Mutating a nanobody against a DUF3224 domain protein

A lone histidine lies among the glutamates, serines, threonines and glycines of this binding site, a mostly polar patch of strands and neighboring loops. The target is a DUF3224 domain-containing protein from Chloroflexota, and the binder is a 125-residue nanobody. All structures and binding effects here are inferred by computation, and none is observed in an experiment.

Target sequence: MTQVFYSMLFTGKLASVEGVDNQRNGKLAAQSSRITSVAGPGGIRGSIEPIEGEETVFESLITMTERGIFQEHGSIAFGSNGNTLTFTTLGAGHIGPSAESGVNQGAVIFRVEGGEGQFEGATGLITSNFTTTRAGDVVDHQFGVIYTG

Starting nanobody: QVQLQESGGGTVQPGGSLKLSCSAAPELTGSGRIIGWFRQAPGQEREFVAGITFRGGKTYYADSVKGRFTISRDNAMNAVYLQMNSVKAEDTAVYYCAAGFETRYPDDPGRYQYWGQGTQVTVSS

A model of the two together, with the target as the first chain:
Amino acid sequence: MTQVFYSMLFTGKLASVEGVDNQRNGKLAAQSSRITSVAGPGGIRGSIEPIEGEETVFESLITMTERGIFQEHGSIAFGSNGNTLTFTTLGAGHIGPSAESGVNQGAVIFRVEGGEGQFEGATGLITSNFTTTRAGDVVDHQFGVIYTG
Amino acid sequence: QVQLQESGGGTVQPGGSLKLSCSAAPELTGSGRIIGWFRQAPGQEREFVAGITFRGGKTYYADSVKGRFTISRDNAMNAVYLQMNSVKAEDTAVYYCAAGFETRYPDDPGRYQYWGQGTQVTVSS
């Protein structure tokens, strides 16, 4: 049993699914990066700095089940060598207005359903904290704790 | 427009063989994707037959078809095949190709988001 964790900032697009009003496809990517949080006398400061590494690709199908409530299924490929996990939603995802005009915010817990390569037989949870715009732009902060092997 | 298309259905005698094909749109055959075959006889619920992960080639079979049916894929053609051997009367059904994301529950039709129109297989004595 090996624990693998990650923290990544994904960005990309939601697109309509032709003929299905309550569904969207998500396609996001993340650079390998250093993510830090420093508490000091003035409070908290966070930063995200790109570093050398392979791109991570996130793909999903999103279904709105009620106003502001959704289910999401998908995959995350870490690099290009088949190290891929798949996931579904634990419970439900939630999205609604944010403090910023024209921007919605939400969160969802993904349950890891399996995978290939590094993630063969994987289990675990991923938390997603995201924003979307009316144009379909997505910024998605994810943290995952995954068990392999 | 058409995401999945089945072909190869027909009539076959008990003990005979038949090969089904499923042509899939390229976006359904990437990393983390699974293609499955389901079947439905009149008055019955849709039943899992077999599945294959497209990139890794990992296979899954219902107990009722193990040893008789073989699932395979052709990465270049974006196609999945179901070779049906030693067919029985109870194999008579409409066979559906389905696509989704790989899961521990490949036999759950709710885990597949895309479905073909189906192809009829009839085993007649």

Numbering is sequential along each chain and follows no antibody scheme. At the start, the binder's F101 in CDR3 lies across target H73, G74, S75 and T86, while its R33, K58 and R111 form salt bridges with target E59, E120 and E113, respectively. Each step mutates the template, meaning the best design so far, and is compared with it.

Step 1. Between the template and the R33→F variant, the better predicted binder is the template. Binder R33, in CDR1, pairs with target E59. Phenylalanine has no charge to offer that carboxylate, which may be why the variant finds no reliable pose.

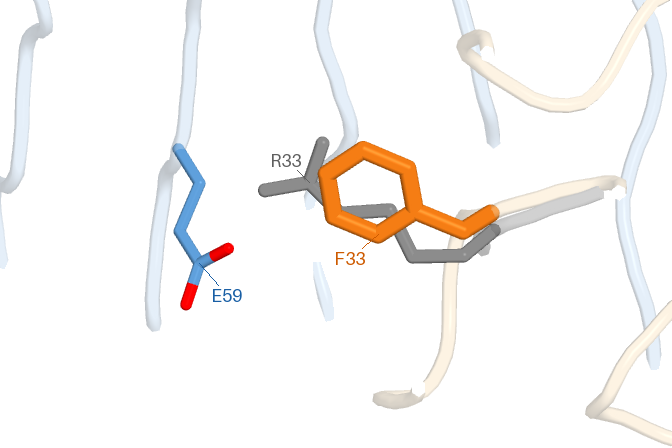
R33→F overlaid on the template's pose near target E59, with the old side chain gray, the new one orange and target residues blue. Only one of the repeated predictions is pictured each time, with dashes for its possible hydrogen bonds; the text follows the consensus of the predictions, so the two can differ.

Step 2. The entry for E102→R lists its predicted effect on binding as favorable. In CDR3, E102 holds target T86 through a backbone hydrogen bond but sits near the like charge of target E116. Arginine keeps that bond, adds hydrogen bonds to T86 and the E113 backbone, and lies along G114 and G115. Its long, donor-rich side chain seems well suited to the backbone these glycines expose. Binder S31 and G32 also gain bonds to E116, though the K58 salt bridge is lost. R102 enters the template.

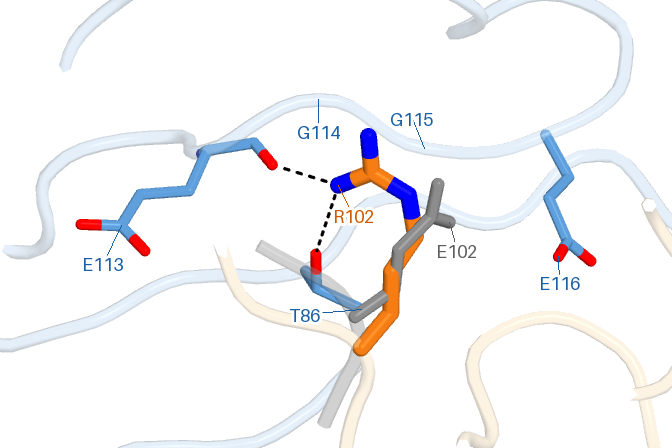
E102→R with target T86 and E113 through E116.

Step 3. With G32→R/R104→Q, predicted binding weakens sharply. In the template, the backbone of G32 in CDR1 bonds to target E116, and R104 in CDR3 rests against target E113. The variant has no dependable placement. Arginine may crowd the space around the glycine, but the two effects cannot be separated.

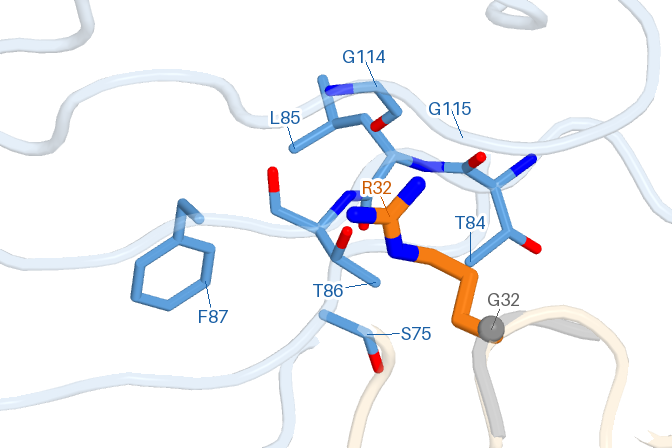
G32→R overlaid on the template's pose, with target S75, T84 through F87, G114 and G115.

Step 4. Our model suggests that Q113→V greatly hinders recognition of the target. Binder Q113, late in CDR3, hydrogen-bonds to target N25 and leans on L61. Valine is shorter and lacks the amide, so it probably cannot serve this mixed polar and nonpolar spot. No convincing complex emerges.

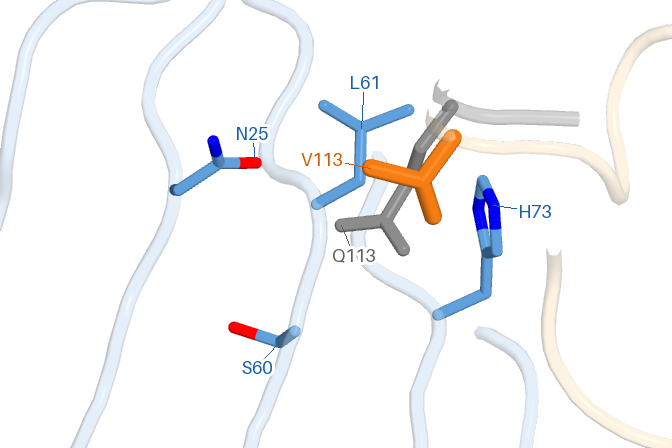
Binder Q113→V with target N25, S60, L61 and H73.

Step 5. The R33→S/G110→E variant's computed affinity falls steeply. Serine removes the charge that pairs with target E59, while glutamate adds bulk and charge where G110, in CDR3, only grazes target H73. The pose becomes uncertain, and either mutation could be responsible.

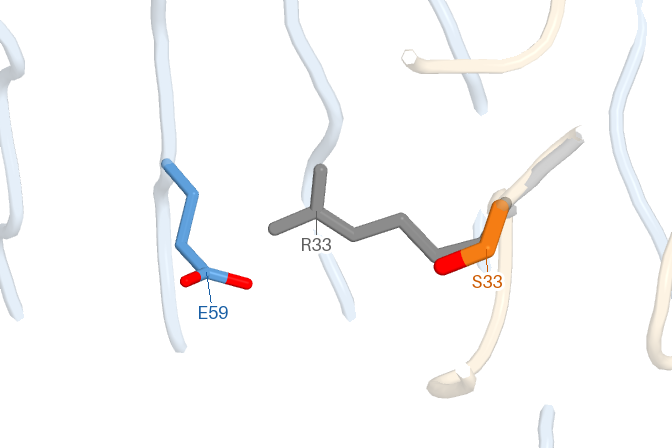
R33→S overlaid on the template's pose near target E59.

Step 6. Predicted binding verdict for R104→D: improved. Both side chains rest against target E113, and aspartate brings a like charge close to it, so the local contacts do not explain the gain. Changes elsewhere may matter: binder T53 bonds to target E116, R55 bonds to the S80 backbone and Y105 settles against E113, while the S31 bond to E116 and the Q113 bond to N25 disappear. D104 is carried forward.

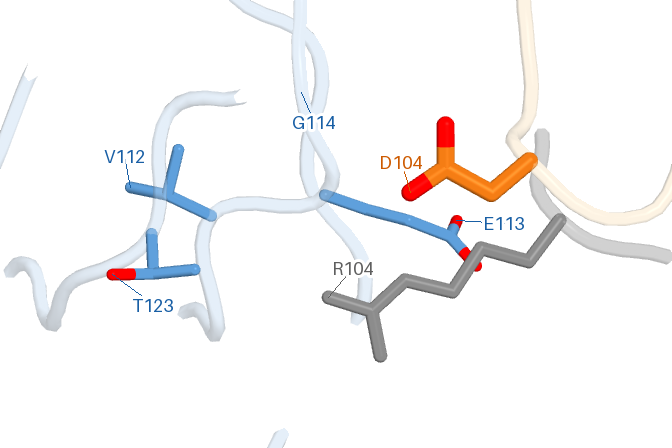
R104→D with target V112, E113, G114 and T123.

Step 7. Between the template and the R102→K variant, the template is by far the better predicted binder. Lysine keeps the positive charge, yet the variant cannot be placed with confidence. Arginine's flat guanidinium group probably matters because it can bond to target T86 and the E113 backbone while the side chain covers G114 and G115.

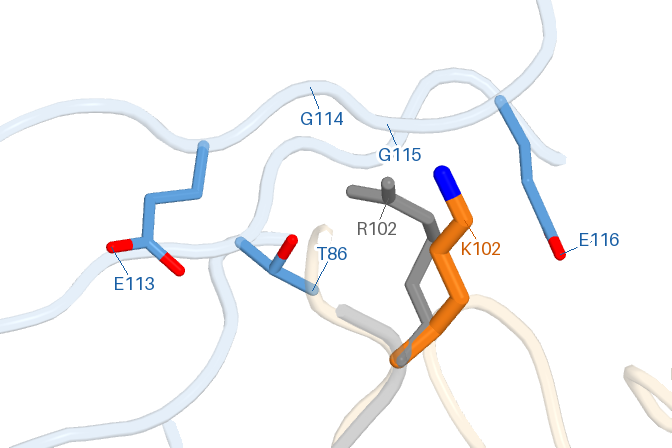
R102→K with target T86 and E113 through E116.

Step 8. The entry for S31→P/G56→S lists its predicted effect as strongly unfavorable. S31 in CDR1 hydrogen-bonds to target T84, and G56 in CDR2 just brushes target E116. Proline removes a hydroxyl and constrains the backbone, while serine adds a side chain where there is none. No trustworthy pose results, and this step cannot apportion the loss.

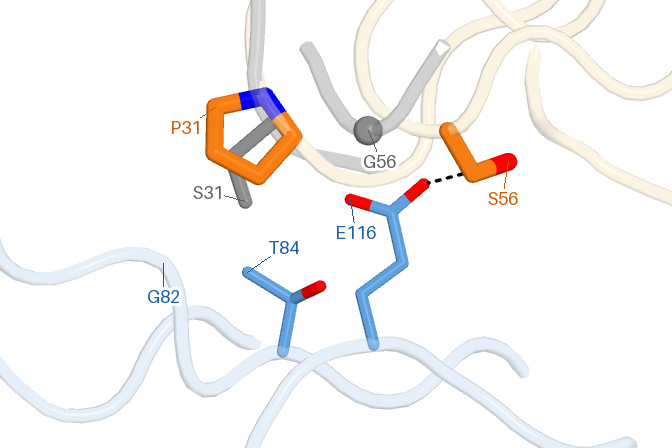
S31→P/G56→S with target G82, T84 and E116.

Step 9. With Y105→E, modelled binding improves. The tyrosine in CDR3 lies against target E113, whereas glutamate makes only glancing contact. Binder S31 regains its bond to target E116, and Q113 its bond to N25, while the bonds from T53 to E116, R55 to S80 and Q113 to H73 are lost. The new side chain's own contacts offer no explanation, so the benefit may be indirect. E105 joins the template.

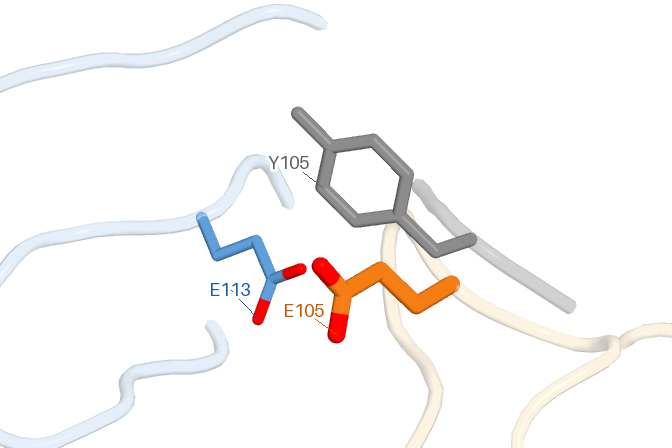
Y105→E beside target E113.

Step 10. Our model suggests that R33→M/G110→L severely hinders recognition. Methionine is long and flexible like arginine but cannot form the salt bridge to target E59, and leucine adds bulk at the glycine near target H73. The complex is poorly defined. Loss of charge at 33 fits steps 1 and 5, although leucine may contribute.

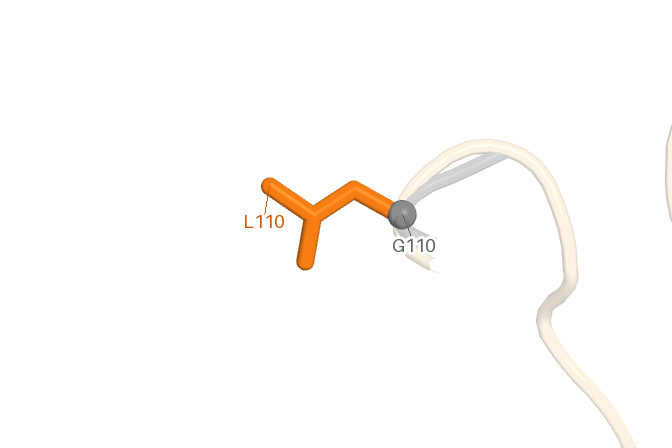
G110→L overlaid on the template's pose, with no target residue close enough to be drawn.

Step 11. The G32→K variant's predicted affinity drops greatly. Glycine's backbone bond to target E116 gives way to a lysine that pairs with E59 and touches S75. Binder R33 loses its own bridge to E59, S31 its bond to T84 and R102 a bond to T86. New contacts, from R102 to E116 and from R111 to H73 and T88, apparently do not compensate. Lysine seems to take an occupied partner and disturb the surrounding network.

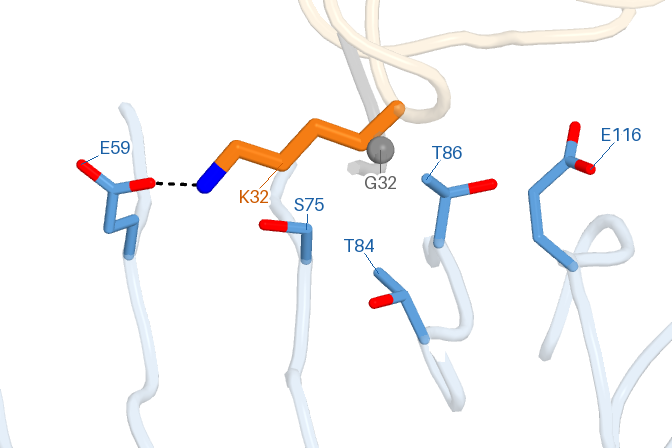
G32→K with target E59, S75, T84, T86 and E116.

Step 12. Predicted binding verdict for R111→K: worsened. R111 in CDR3 forms a salt bridge with target E113. Lysine instead lies against target H73 and bonds to it through the backbone. The charge survives but the bridge does not, perhaps because lysine has less reach.

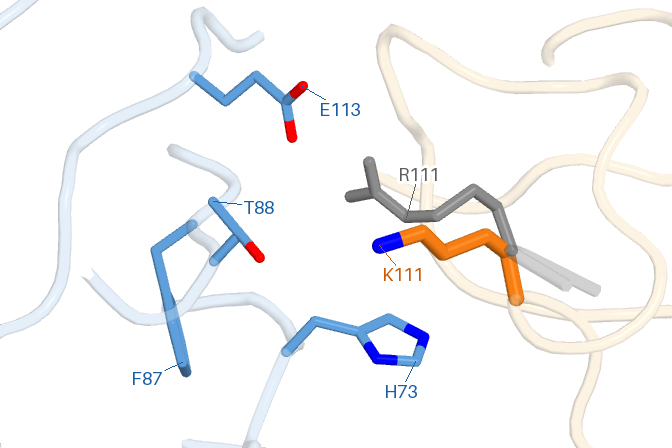
R111→K with target H73, F87, T88 and E113.

Step 13. Between the template and the S31→V variant, the predictions strongly prefer the template. Binder S31 now hydrogen-bonds to target T84, E116 and the G82 backbone. Valine puts a branched hydrocarbon into this polar niche, a likely reason that no credible pose is found.

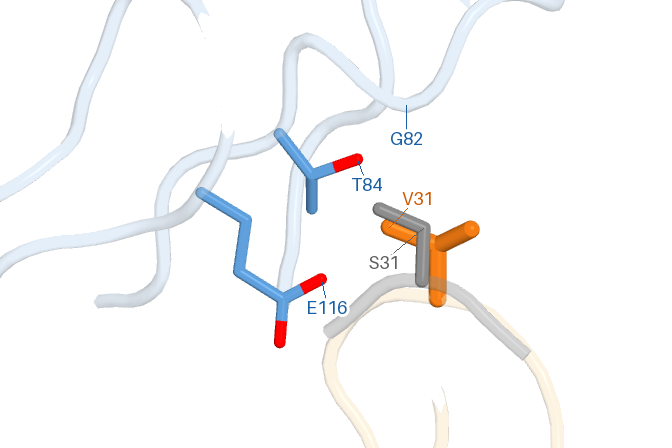
S31→V with target G82, T84 and E116.

Step 14. The entry for R102→W lists its predicted effect as highly unfavorable. Tryptophan keeps the backbone bond to target T86 and covers T86, E113 and G114, but lacks arginine's other bonds to T86 and the E113 backbone. Binder D104 also loses its backbone bond and packing with E113. Together with step 7, this suggests that neither a flat surface nor a charge is sufficient alone.

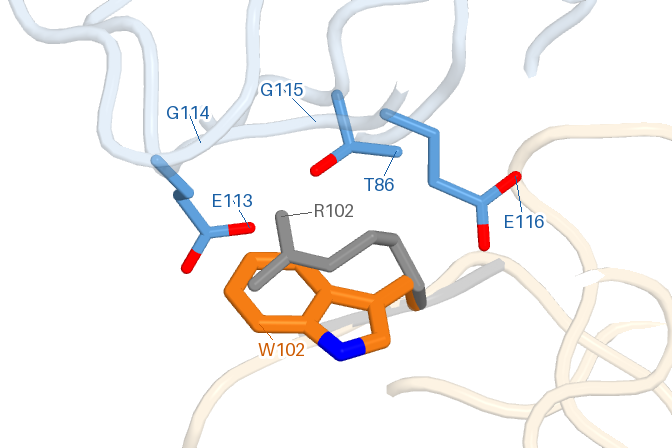
R102→W with target T86 and E113 through E116.

Step 15. With S31→P alone, predicted binding weakens greatly. Proline touches target G82 but makes none of serine's hydrogen bonds, and neighboring binder G32 loses its backbone bond to E116. As with valine, the missing hydroxyl is a plausible cause, and proline alone could account for step 8.

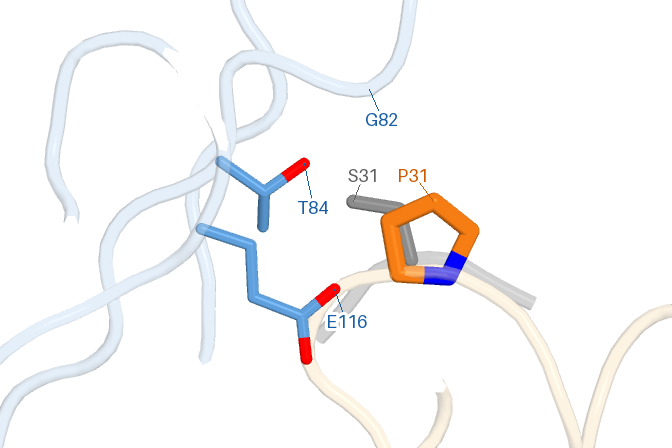
S31→P with target G82, T84 and E116.

Step 16. Our model suggests that R33→K/R55→Y enhances recognition of the target. Lysine preserves the salt bridge to target E59. In CDR2, Y55 keeps the bond to the target N81 backbone and the contact with G82, and extends its packing to E116. Binder G56 gains a backbone bond to E116. The ring may fit this loop region more closely, but neither mutation is tested alone. Both are kept.

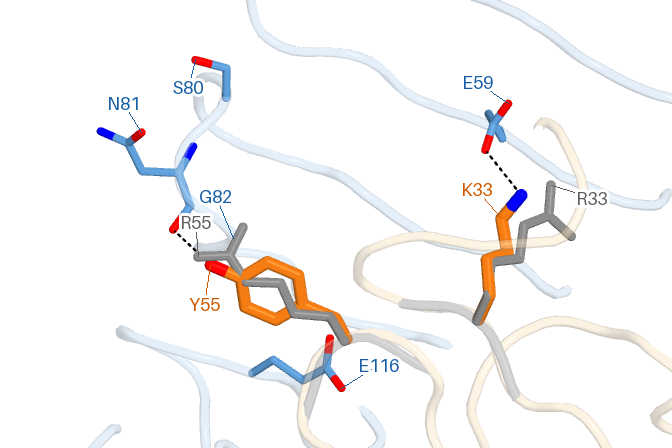
R33→K/R55→Y with target E59, S80, N81, G82 and E116.

The best design carries R33→K/R55→Y/E102→R/R104→D/Y105→E. It is predicted to bind far better than the starting nanobody, with a confidently modelled interface.

Final nanobody: QVQLQESGGGTVQPGGSLKLSCSAAPELTGSGKIIGWFRQAPGQEREFVAGITFYGGKTYYADSVKGRFTISRDNAMNAVYLQMNSVKAEDTAVYYCAAGFRTDEPDDPGRYQYWGQGTQVTVSS

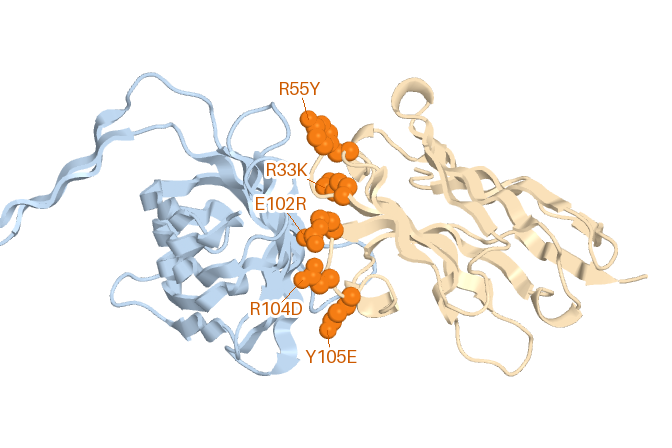
The whole final complex, with the target pale blue, the binder pale orange and side chains that differ from the start as orange spheres.

Against this target, the predictions favor precisely placed hydrogen bonds and salt bridges. In CDR1, they favor serine at 31 for target G82, T84 and E116, glycine at 32 for a backbone bond to E116, and a positive side chain at 33 for E59. In CDR3, they favor arginine at 102 along target T86 and E113 through G115, arginine at 111 for E113, and glutamine at 113 for N25 and L61. Binder F101 over target H73 and T103 bonded to E113 also carry the modelled interface, though neither is varied. Tyrosine at 55 is favored in combination with K33, and acidic residues at 104 and 105 are favored despite nearby E113, for reasons that remain unclear.

The predictions argue against valine or proline at 31, a long basic side chain at 32, an uncharged residue at 33, tryptophan at 102 and valine at 113. They also caution against treating lysine and arginine as interchangeable, since lysine keeps the bridge at 33 but is a poorer substitute at 102 and 111.